Biochemist: Here are the two sequences we start from.
Target, a legumin type B-like protein from Pentapetalae: METDLSPKLAKKVYGGDGGAYYAWCPEELPMLRQGNIGAAKLALEKNGFALPRYSDSAKVAYVLQGSGVAGVVLPEKEEKVVAIKKGDAIALPFGVVTWWYNKEDTELVVLFLGDTKTGHKAGSFTDFYLTGSNGIWRCARY
Starting binder, a nanobody: DVQLQASGGGSVQAGGSLRLSCVASQNISSFDAMGWYRQVPGSQRERVALILMNQLFYAGSVEGRFTISRDNAKNSIYLQMNNLKPEDSAVYYCRALGANSYWGQGTQVTVSS

A model of the two together, with the target as the first chain:
């Protein structure tokens, strides 16, 4: 089967009242699988909160739009909370827990790009919630 | 099922103080966020103060006057409201976010000019 190189929009994976999480899937973009590249984005409306989660892949987070706050918890370290704005990048190594919050009126959009070689599925991130959820991104307006 | 019970409302003159309390039916350390909202009839509920993961956030209209706090031993959060203004009059609700979003019953705050 010939590889489809057409550009694709990210598909909504999870959503809630406060925002949504989107991913580019290797089923529609086979080169992600071949290259072991994960790609996803988070969009949070005003007062949107993405609950704490952990990923099977290391990523760079890049702020495409808006501003907000990110919490980052490295293994065996205390939480570090940082302000983020359009153009900022954050390295998210394997084993990091993150949460994201938008207290501003402008929608916060964060792009995630990462290496899926150590992940469960090539070309795809597998994320887990610390609150006992089944790994679904949860967004709430808070 | 989680139950939240808010109390401490009342009537006060402008410039006065009130302290709201919210008691949860379970261990509050299990919630990712807890906070206070308020609502004036005919309007949407608005966020007043929030403890999110361990960070405090305040609406601009109350910053410097209100303080949210938490006491894990009493399964409670509090809202200390100082220098109250007539525009602070509203029904105040506590909220918790964990596996689900839970709301308490309201407590009325009335500030006279």
Where on the target are we looking, and how far can we trust what follows?

Structural biologist: Legumins are seed storage proteins. The site is largely greasy and aromatic: the target's strands supply Phe49, Val69, Val73, Val81, Trp99, Trp100 and Tyr101, and its loops add Leu51, Pro52 and the stretch from Leu130 to Asn134. Charge is sparse, mainly Glu79 and Lys103. Binder residues are numbered straight along the chain, not by an antibody scheme. Structures and binding effects here are all computed; they are plausible, but nobody has measured them. The starting binder has no reliably placed pose, so its contacts can't be read.

Biochemist: Round one pairs Q55Y in CDR2 with N100Q in CDR3. Is that an upgrade?

Structural biologist: No, a predicted downgrade, so the starting design remains the baseline. Q55Y swaps a polar amide for a larger aromatic ring, while N100Q only lengthens an amide side chain. Neither version is placed reliably, so no contacts explain the loss.

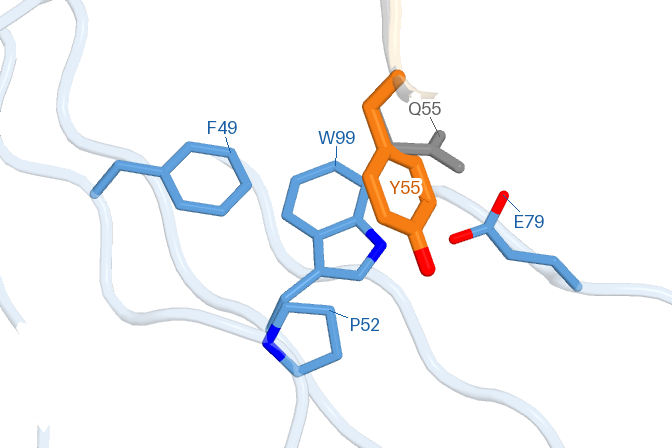
Close-up of Q55Y, the old binder laid onto the new pose, with the old side chain in gray, the new one in orange and the target's Phe49, Pro52, Glu79 and Trp99 in blue. The close-ups each come from a single predicted structure, whose polar contacts are dashed; the text counts only contacts that most of the models share.

Biochemist: My supervisor asked me to check the next one, so I'd be grateful for your help: is the version with L50P and F57L, both in CDR2, a better binder than the baseline?

Structural biologist: No, it's predicted to be the poorer binder, and the baseline stands. Proline stiffens the backbone at 50, and leucine gives up the aromatic ring at 57. Either could hurt, but again there is no dependable pose before or after to show which matters.

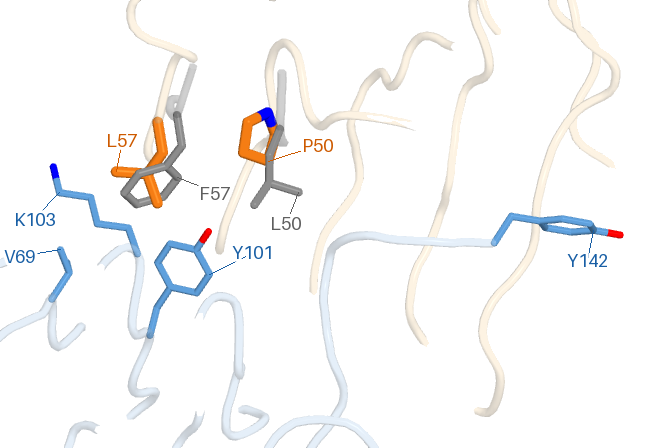
Close-up of L50P and F57L with the target's Val69, Tyr101, Lys103 and Tyr142.

Biochemist: What are A33W and M34L in CDR1, together with R95M in CDR3, likely to do to binding?

Structural biologist: Likely diminish it, by prediction, so nothing is carried forward. A33W puts a very large side chain where a tiny one was, M34L stays greasy, and R95M removes a positive charge. Crowding by the tryptophan is a reasonable suspicion, but the contacts are unresolved in both versions.

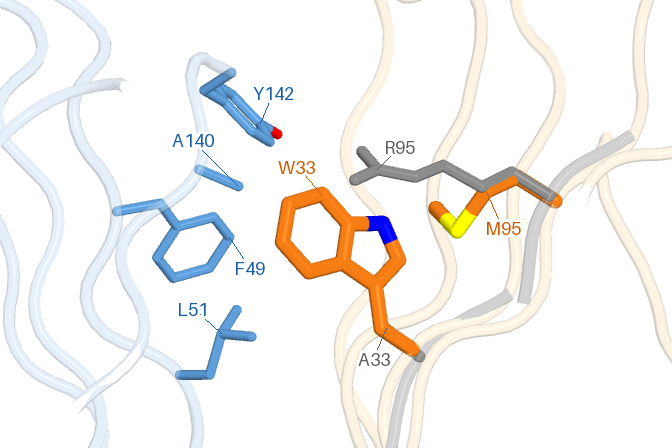
Close-up of A33W and R95M, the old binder laid onto the new pose, with the target's Phe49, Leu51, Ala140 and Tyr142.

Biochemist: Assume L50I and L52S in CDR2 and G98K in CDR3 were introduced. Is binding predicted to drop?

Structural biologist: Yes, it's predicted to drop, and the baseline is unchanged. L50I merely reshapes a greasy side chain, L52S trades one for a small polar group, and G98K adds a long positive one. Losing greasy surface at 52 may cost something on so hydrophobic a site, though no trustworthy contacts confirm it.

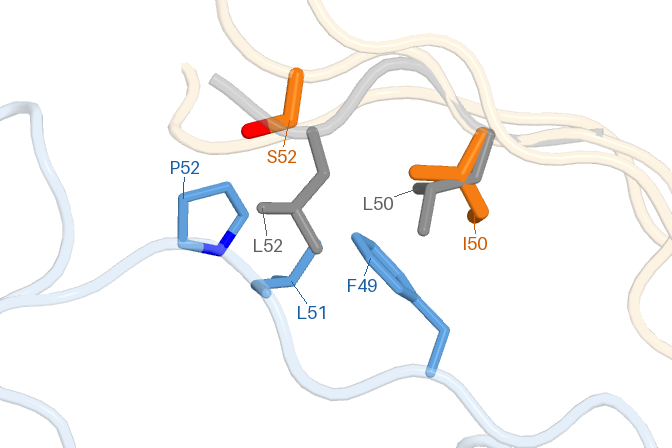
Close-up of L50I and L52S, the old binder laid onto the new pose, with the target's Phe49, Leu51 and Pro52.

Biochemist: Next come M34Y in CDR1, L50M in CDR2 and R95F in CDR3. Is this set an upgrade?

Structural biologist: Yes, a large predicted upgrade, and all three substitutions enter the baseline. The pose can now be read. Met50 lies against the target's Phe49 and Tyr101, a natural match of greasy and aromatic surfaces. Tyr34 and Phe95 make no lasting contact with the target, so the gain can't be assigned to any one of the three.

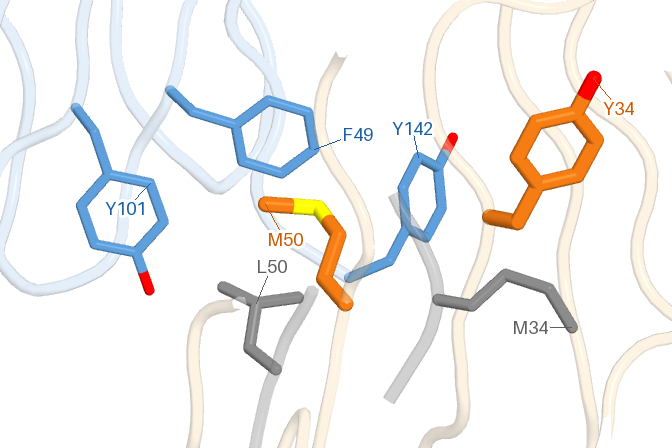
Close-up of M34Y and L50M with the target's Phe49, Tyr101 and Tyr142.

Biochemist: My supervisor wants this one checked too: is the version with I28V in CDR1, M50L in CDR2 and L97E in CDR3 a better binder than the baseline?

Structural biologist: No, a poorer one, according to the prediction, so the baseline keeps Ile28, Met50 and Leu97. Leu50 covers the same Phe49 and Tyr101 as Met50 did, and residue 28 lacks steady target contact either way. Leu97 had rested on Phe49, Leu51 and Tyr142; Glu97 keeps only Leu51. Arg47 also loses its hydrogen bond to Tyr101, while Ala33 gains contact with Phe49. The thinner greasy contact at 97 may be part of the cost.

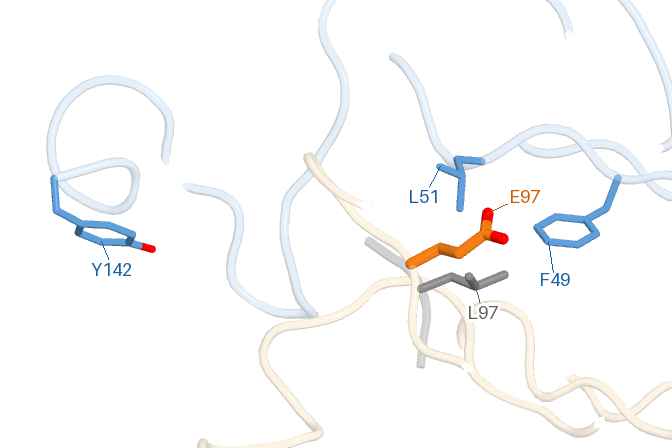
Close-up of L97E with the target's Phe49, Leu51 and Tyr142.

Biochemist: What is M50L in CDR2, with L97E and G98S in CDR3, likely to do to binding?

Structural biologist: Likely diminish it, and by a wide predicted margin; the baseline holds. In the baseline, Met50 and Leu97 make the greasy contacts just described, while Gly98 only grazes Leu51, Thr131 and Arg138. The variant has no pose firm enough to read. Placing a charge at 97 may weaken that greasy packing, but the three effects can't be separated.

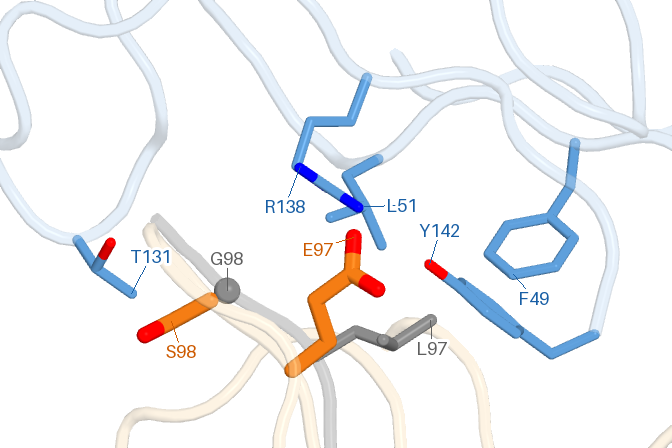
Close-up of L97E and G98S, the variant laid onto the earlier design's pose, with the target's Phe49, Leu51, Thr131, Arg138 and Tyr142.

Biochemist: Assume M53G in CDR2 is introduced with L97D and A99R in CDR3. Is binding predicted to drop?

Structural biologist: Yes, steeply, so all three are left out. Met53 nestles among the target's Pro52, Trp99 and Leu130, and glycine has no side chain to do that. Leu97 gives way to a short acid, and Ala99, which sits against Ser133, to a long charged arginine. Lost greasy contact is a likely contributor, but the variant's own contacts are unclear.

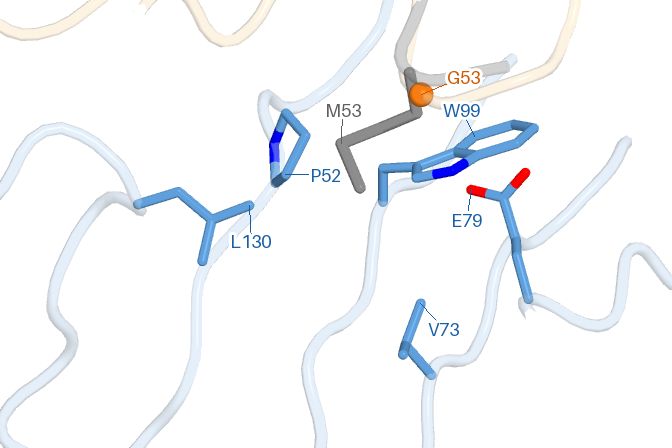
Close-up of M53G with the target's Pro52, Val73, Glu79, Trp99 and Leu130.

Biochemist: Now L52I and N54G in CDR2, plus L97E in CDR3. Is that an upgrade?

Structural biologist: No, a severe downgrade in the predictions, and the baseline is kept. Leu52 covers Phe49 and Trp99, Asn54 lightly meets Glu79, and Leu97 has its greasy contacts. L52I changes only shape, N54G removes a polar side chain, and L97E brings in charge. With the new pose unresolved, the contacts don't say which change does the damage.

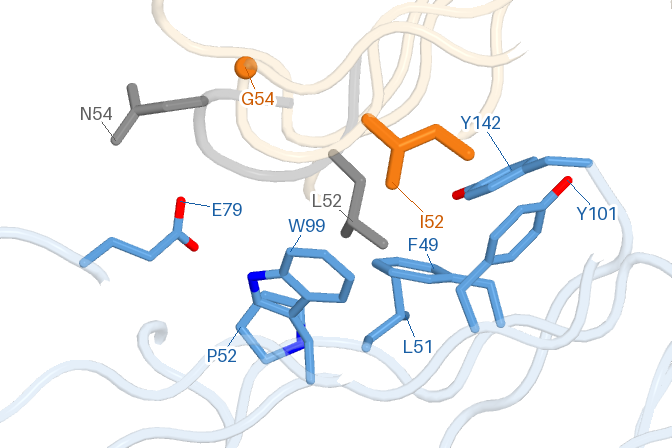
Close-up of L52I and N54G with the target's Phe49, Leu51, Pro52, Glu79, Trp99, Tyr101 and Tyr142.

Biochemist: I've been asked to check a smaller set as well: is the version with just M50L in CDR2 and L97E in CDR3 a better binder than the baseline?

Structural biologist: No, it's predicted to be much poorer, and the baseline stays put. The whole binder shifts. Leu50 moves from Phe49 and Tyr101 to Tyr142, and Glu97 both hydrogen-bonds to and lies against Tyr142. Ala33 and Leu52 pick up Tyr142 too, and Leu52 also reaches Tyr101. In exchange, Asp32 leaves Pro52, and Arg47 loses Phe49 and its hydrogen bond to the backbone of Asn47. The new contacts evidently don't make up for the old ones in the model.

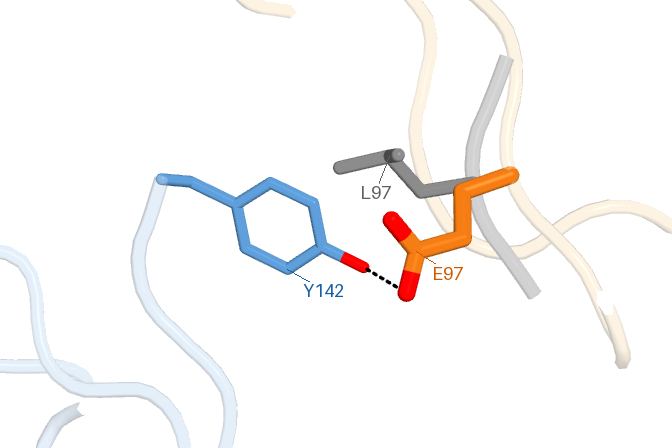
Close-up of L97E, the old binder laid onto the new pose, with the target's Tyr142.

Biochemist: What is the same M50L and L97E pair likely to do to binding when F95R in CDR3 joins it?

Structural biologist: Likely enhance it, so Leu50, Arg95 and Glu97 all enter the baseline. Leu50 keeps Phe49 and Tyr101, Glu97 keeps Leu51 alone, and Asp32 gains Leu130, though Arg47 loses its hydrogen bond to Tyr101. Since the pair without F95R is predicted to fare badly, F95R makes the difference in this setting. Arg95 has no steady contact with the target, so the contacts don't explain how.

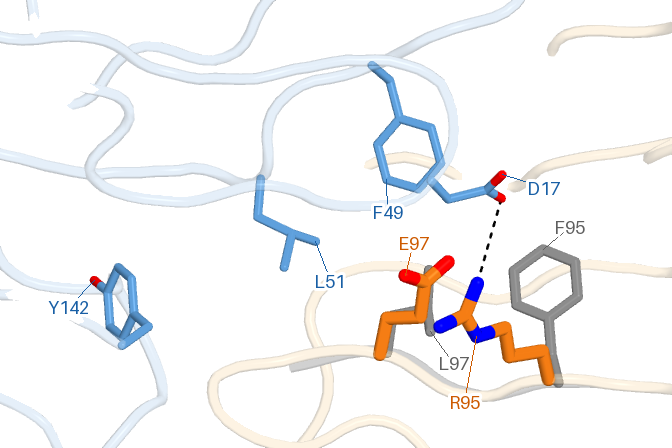
Close-up of F95R and L97E with the target's Asp17, Phe49, Leu51 and Tyr142.

Biochemist: Assume M53R in CDR2 and E97Y and G98S in CDR3 are added to that. Is binding predicted to drop?

Structural biologist: Yes, sharply, so the baseline keeps Met53, Glu97 and Gly98. The pose moves again. Arg53 forms a salt bridge with Glu79 and touches Phe49 and Trp99, but Met53's contacts with Pro52 and Leu130 are gone. Tyr97 turns to Ala140 and Tyr142, and Ser98 only brushes Leu51 and Tyr142. Arg47 trades its contacts with Asn47 and Phe49 for a hydrogen bond to Tyr101. One new salt bridge apparently can't offset the wider rearrangement.

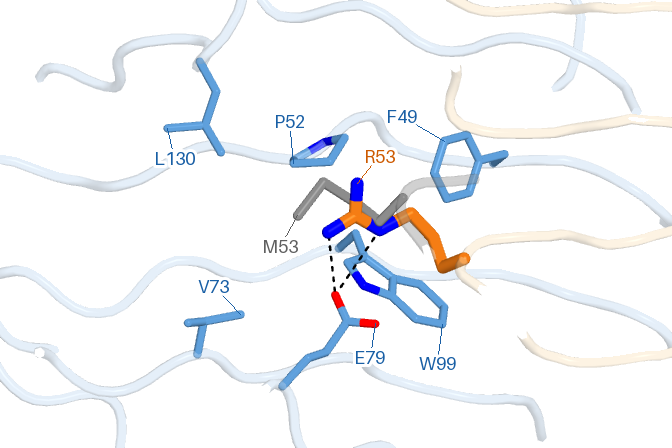
Close-up of M53R with the target's Phe49, Pro52, Val73, Glu79, Trp99 and Leu130.

Biochemist: Next are S30F and F31L in CDR1 with L52G in CDR2. Is this an upgrade?

Structural biologist: No, a marked downgrade by prediction, and none of it is kept. Ser30 and Phe31 only skim Thr131, whereas Leu52 is well packed on Phe49, Pro52 and Trp99. Glycine removes that greasy side chain, which is a plausible weakness, but no reliable pose of the variant exists to isolate it.

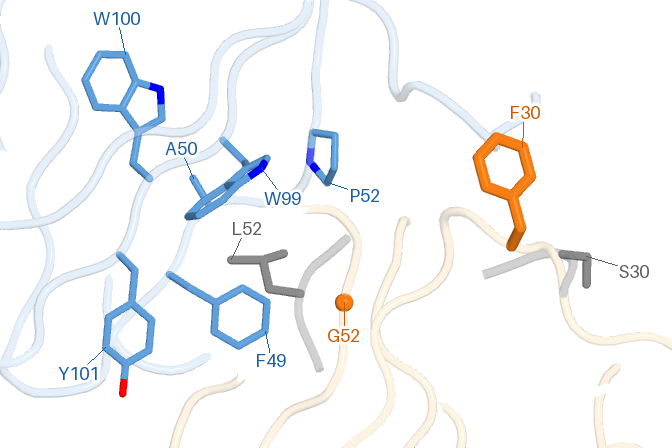
Close-up of S30F and L52G, the variant laid onto the earlier design's pose, with the target's Phe49, Ala50, Pro52, Trp99, Trp100 and Tyr101.

Biochemist: Another one to check for my supervisor: does the version with L50Y and Y58T in CDR2 and A99Q in CDR3 make a better binder than the baseline?

Structural biologist: No, a far poorer one is predicted, so the baseline is untouched. Tyr50 still meets Phe49 but loses Tyr101. Gln99 shifts from Tyr129 to Gly132, and Asp32 loses Leu130. Residue 58 has no steady target contact before or after. The larger side chains at 50 and 99 may fit less well, though this round can't separate them.

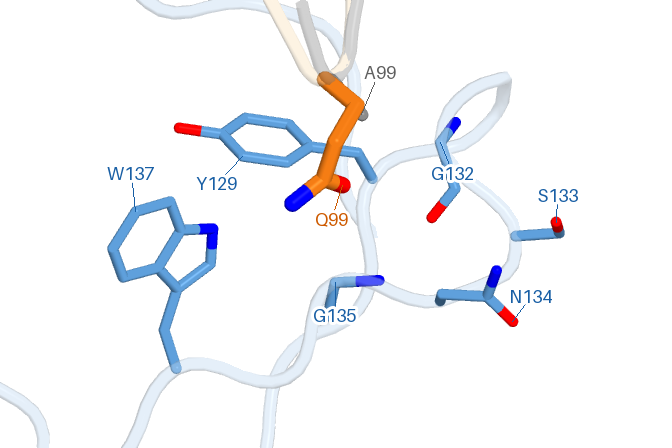
Close-up of A99Q with the target's Tyr129, Gly132, Ser133, Asn134, Gly135 and Trp137.

Biochemist: What are L52N and F57S, both in CDR2, likely to do to binding?

Structural biologist: Likely diminish it greatly, and the baseline keeps both original residues. Leu52 covers Phe49, Pro52 and Trp99, while Phe57 stacks up against Trp99 and Tyr101. Both replacements are polar and smaller, a poor match for aromatic surroundings. That fits the predicted loss, even though the variant's pose is too uncertain to inspect.

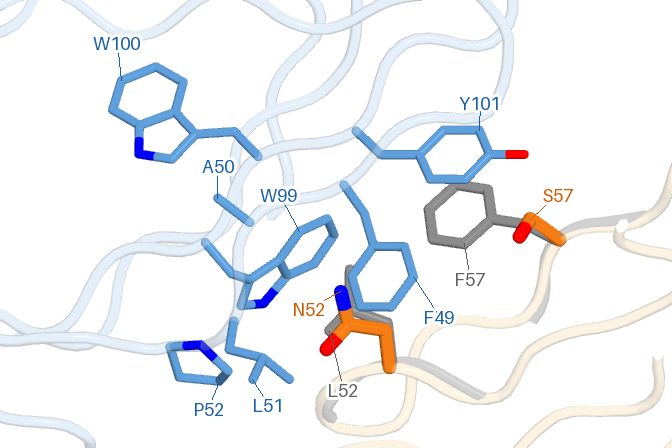
Close-up of L52N and F57S, the variant laid onto the earlier design's pose, with the target's Phe49, Ala50, Leu51, Pro52, Trp99, Trp100 and Tyr101.

Biochemist: Assume L56I in CDR2 and G98S in CDR3 were introduced. Is binding predicted to drop?

Structural biologist: No, it's predicted to rise, and both substitutions join the baseline. Gly98 only grazed Leu51 and Thr131; Ser98 settles against Thr131, where a small polar side chain is a sensible neighbor. Residue 56 makes no steady target contact either way, and Gln55 loses a hydrogen bond to Glu79. Ser98's firmer contact may help, but L56I came along with it, so the credit stays shared.

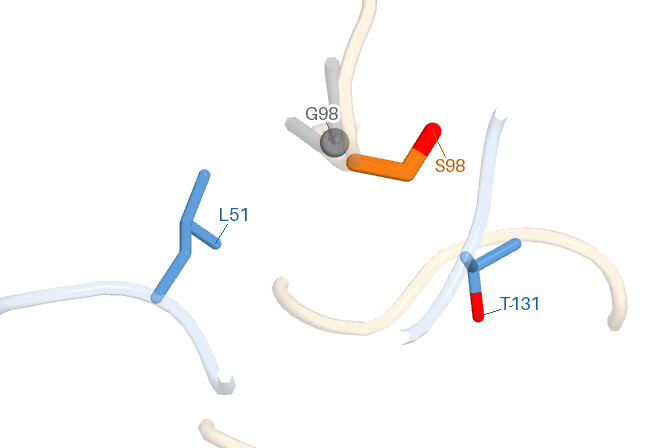
Close-up of G98S with the target's Leu51 and Thr131.

Biochemist: Then M53Y in CDR2 with S98G in CDR3, which puts the glycine back. Is that an upgrade?

Structural biologist: No, a heavy predicted downgrade, so Met53 and Ser98 remain. Met53 packs on Pro52, Trp99 and Leu130, and Ser98 on Thr131. Tyrosine is bulkier and more rigid than methionine and may not fit the same space, while glycine gives up the serine side chain. The variant has no dependable pose, so the two losses can't be weighed separately.

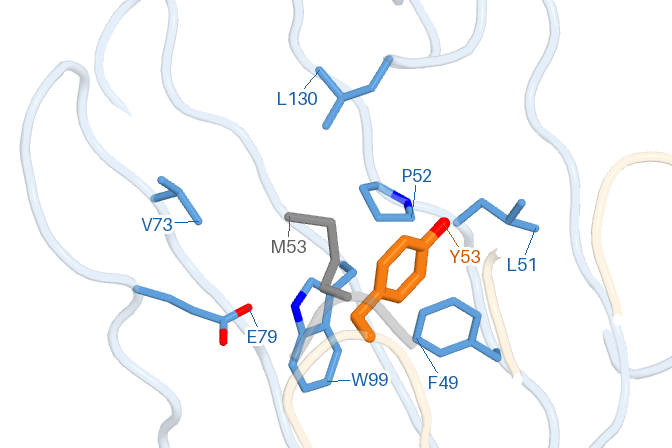
Close-up of M53Y with the target's Phe49, Leu51, Pro52, Val73, Glu79, Trp99 and Leu130.

Biochemist: Which design comes out best overall, and how does it differ from the start?

Structural biologist: The baseline left standing after the L56I and G98S round. It is predicted to bind far better than the start, and its pose is confidently modelled. It differs by M34Y, L56I, L97E and G98S; residues 50 and 95 changed along the way and returned to leucine and arginine.
Best design: DVQLQASGGGSVQAGGSLRLSCVASQNISSFDAYGWYRQVPGSQRERVALILMNQIFYAGSVEGRFTISRDNAKNSIYLQMNNLKPEDSAVYYCRAESANSYWGQGTQVTVSS

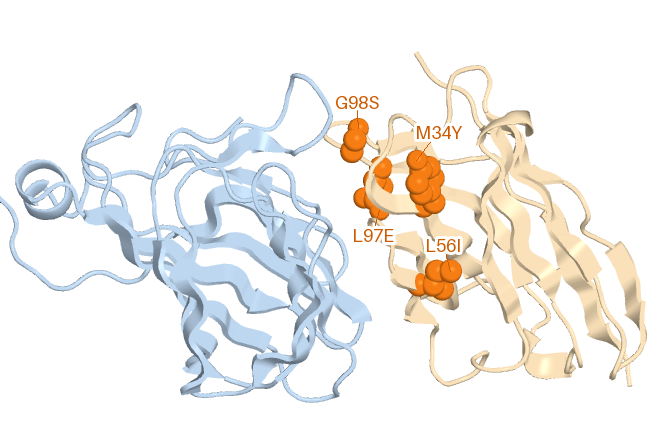
The whole final complex, with the target in pale blue, the binder in pale orange and the side chains that differ from the start as orange spheres.

Biochemist: So what does this target want from a binder?

Structural biologist: The predictions favor a greasy CDR2 core. Leu52, Met53 and Phe57 cover the target's Phe49, Pro52, Val69, Trp99, Tyr101 and Leu130, and every replacement tried at these positions belongs to a losing set. Avoid small or polar residues there; even isoleucine at 52 and arginine or tyrosine at 53 fare badly in company. At 50, leucine and methionine both appear in winning sets, whereas proline, isoleucine and tyrosine appear only in losing ones.

Around that core, polar side chains suit the rim. Asp32 hydrogen-bonds to Thr131, Arg47 to the backbone of Asn47, and Asn54 to Glu79, while Glu63 forms a salt bridge with Lys103. Of these, only Asn54 was varied, and its glycine version lost alongside other changes.

In CDR3, keep residue 99 small: alanine fits near Tyr129 and Gly132, and its backbone hydrogen-bonds with that of Thr131, while the arginine and glutamine sets both lose. Serine at 98 looks favorable in the final setting, but it also appears in losing sets. Glu97 depends on context: it loses in every set with Phe95 and succeeds with Arg95, for reasons the contacts don't reveal. The safest course is to protect the greasy core, and to test residues 95 and 97 together.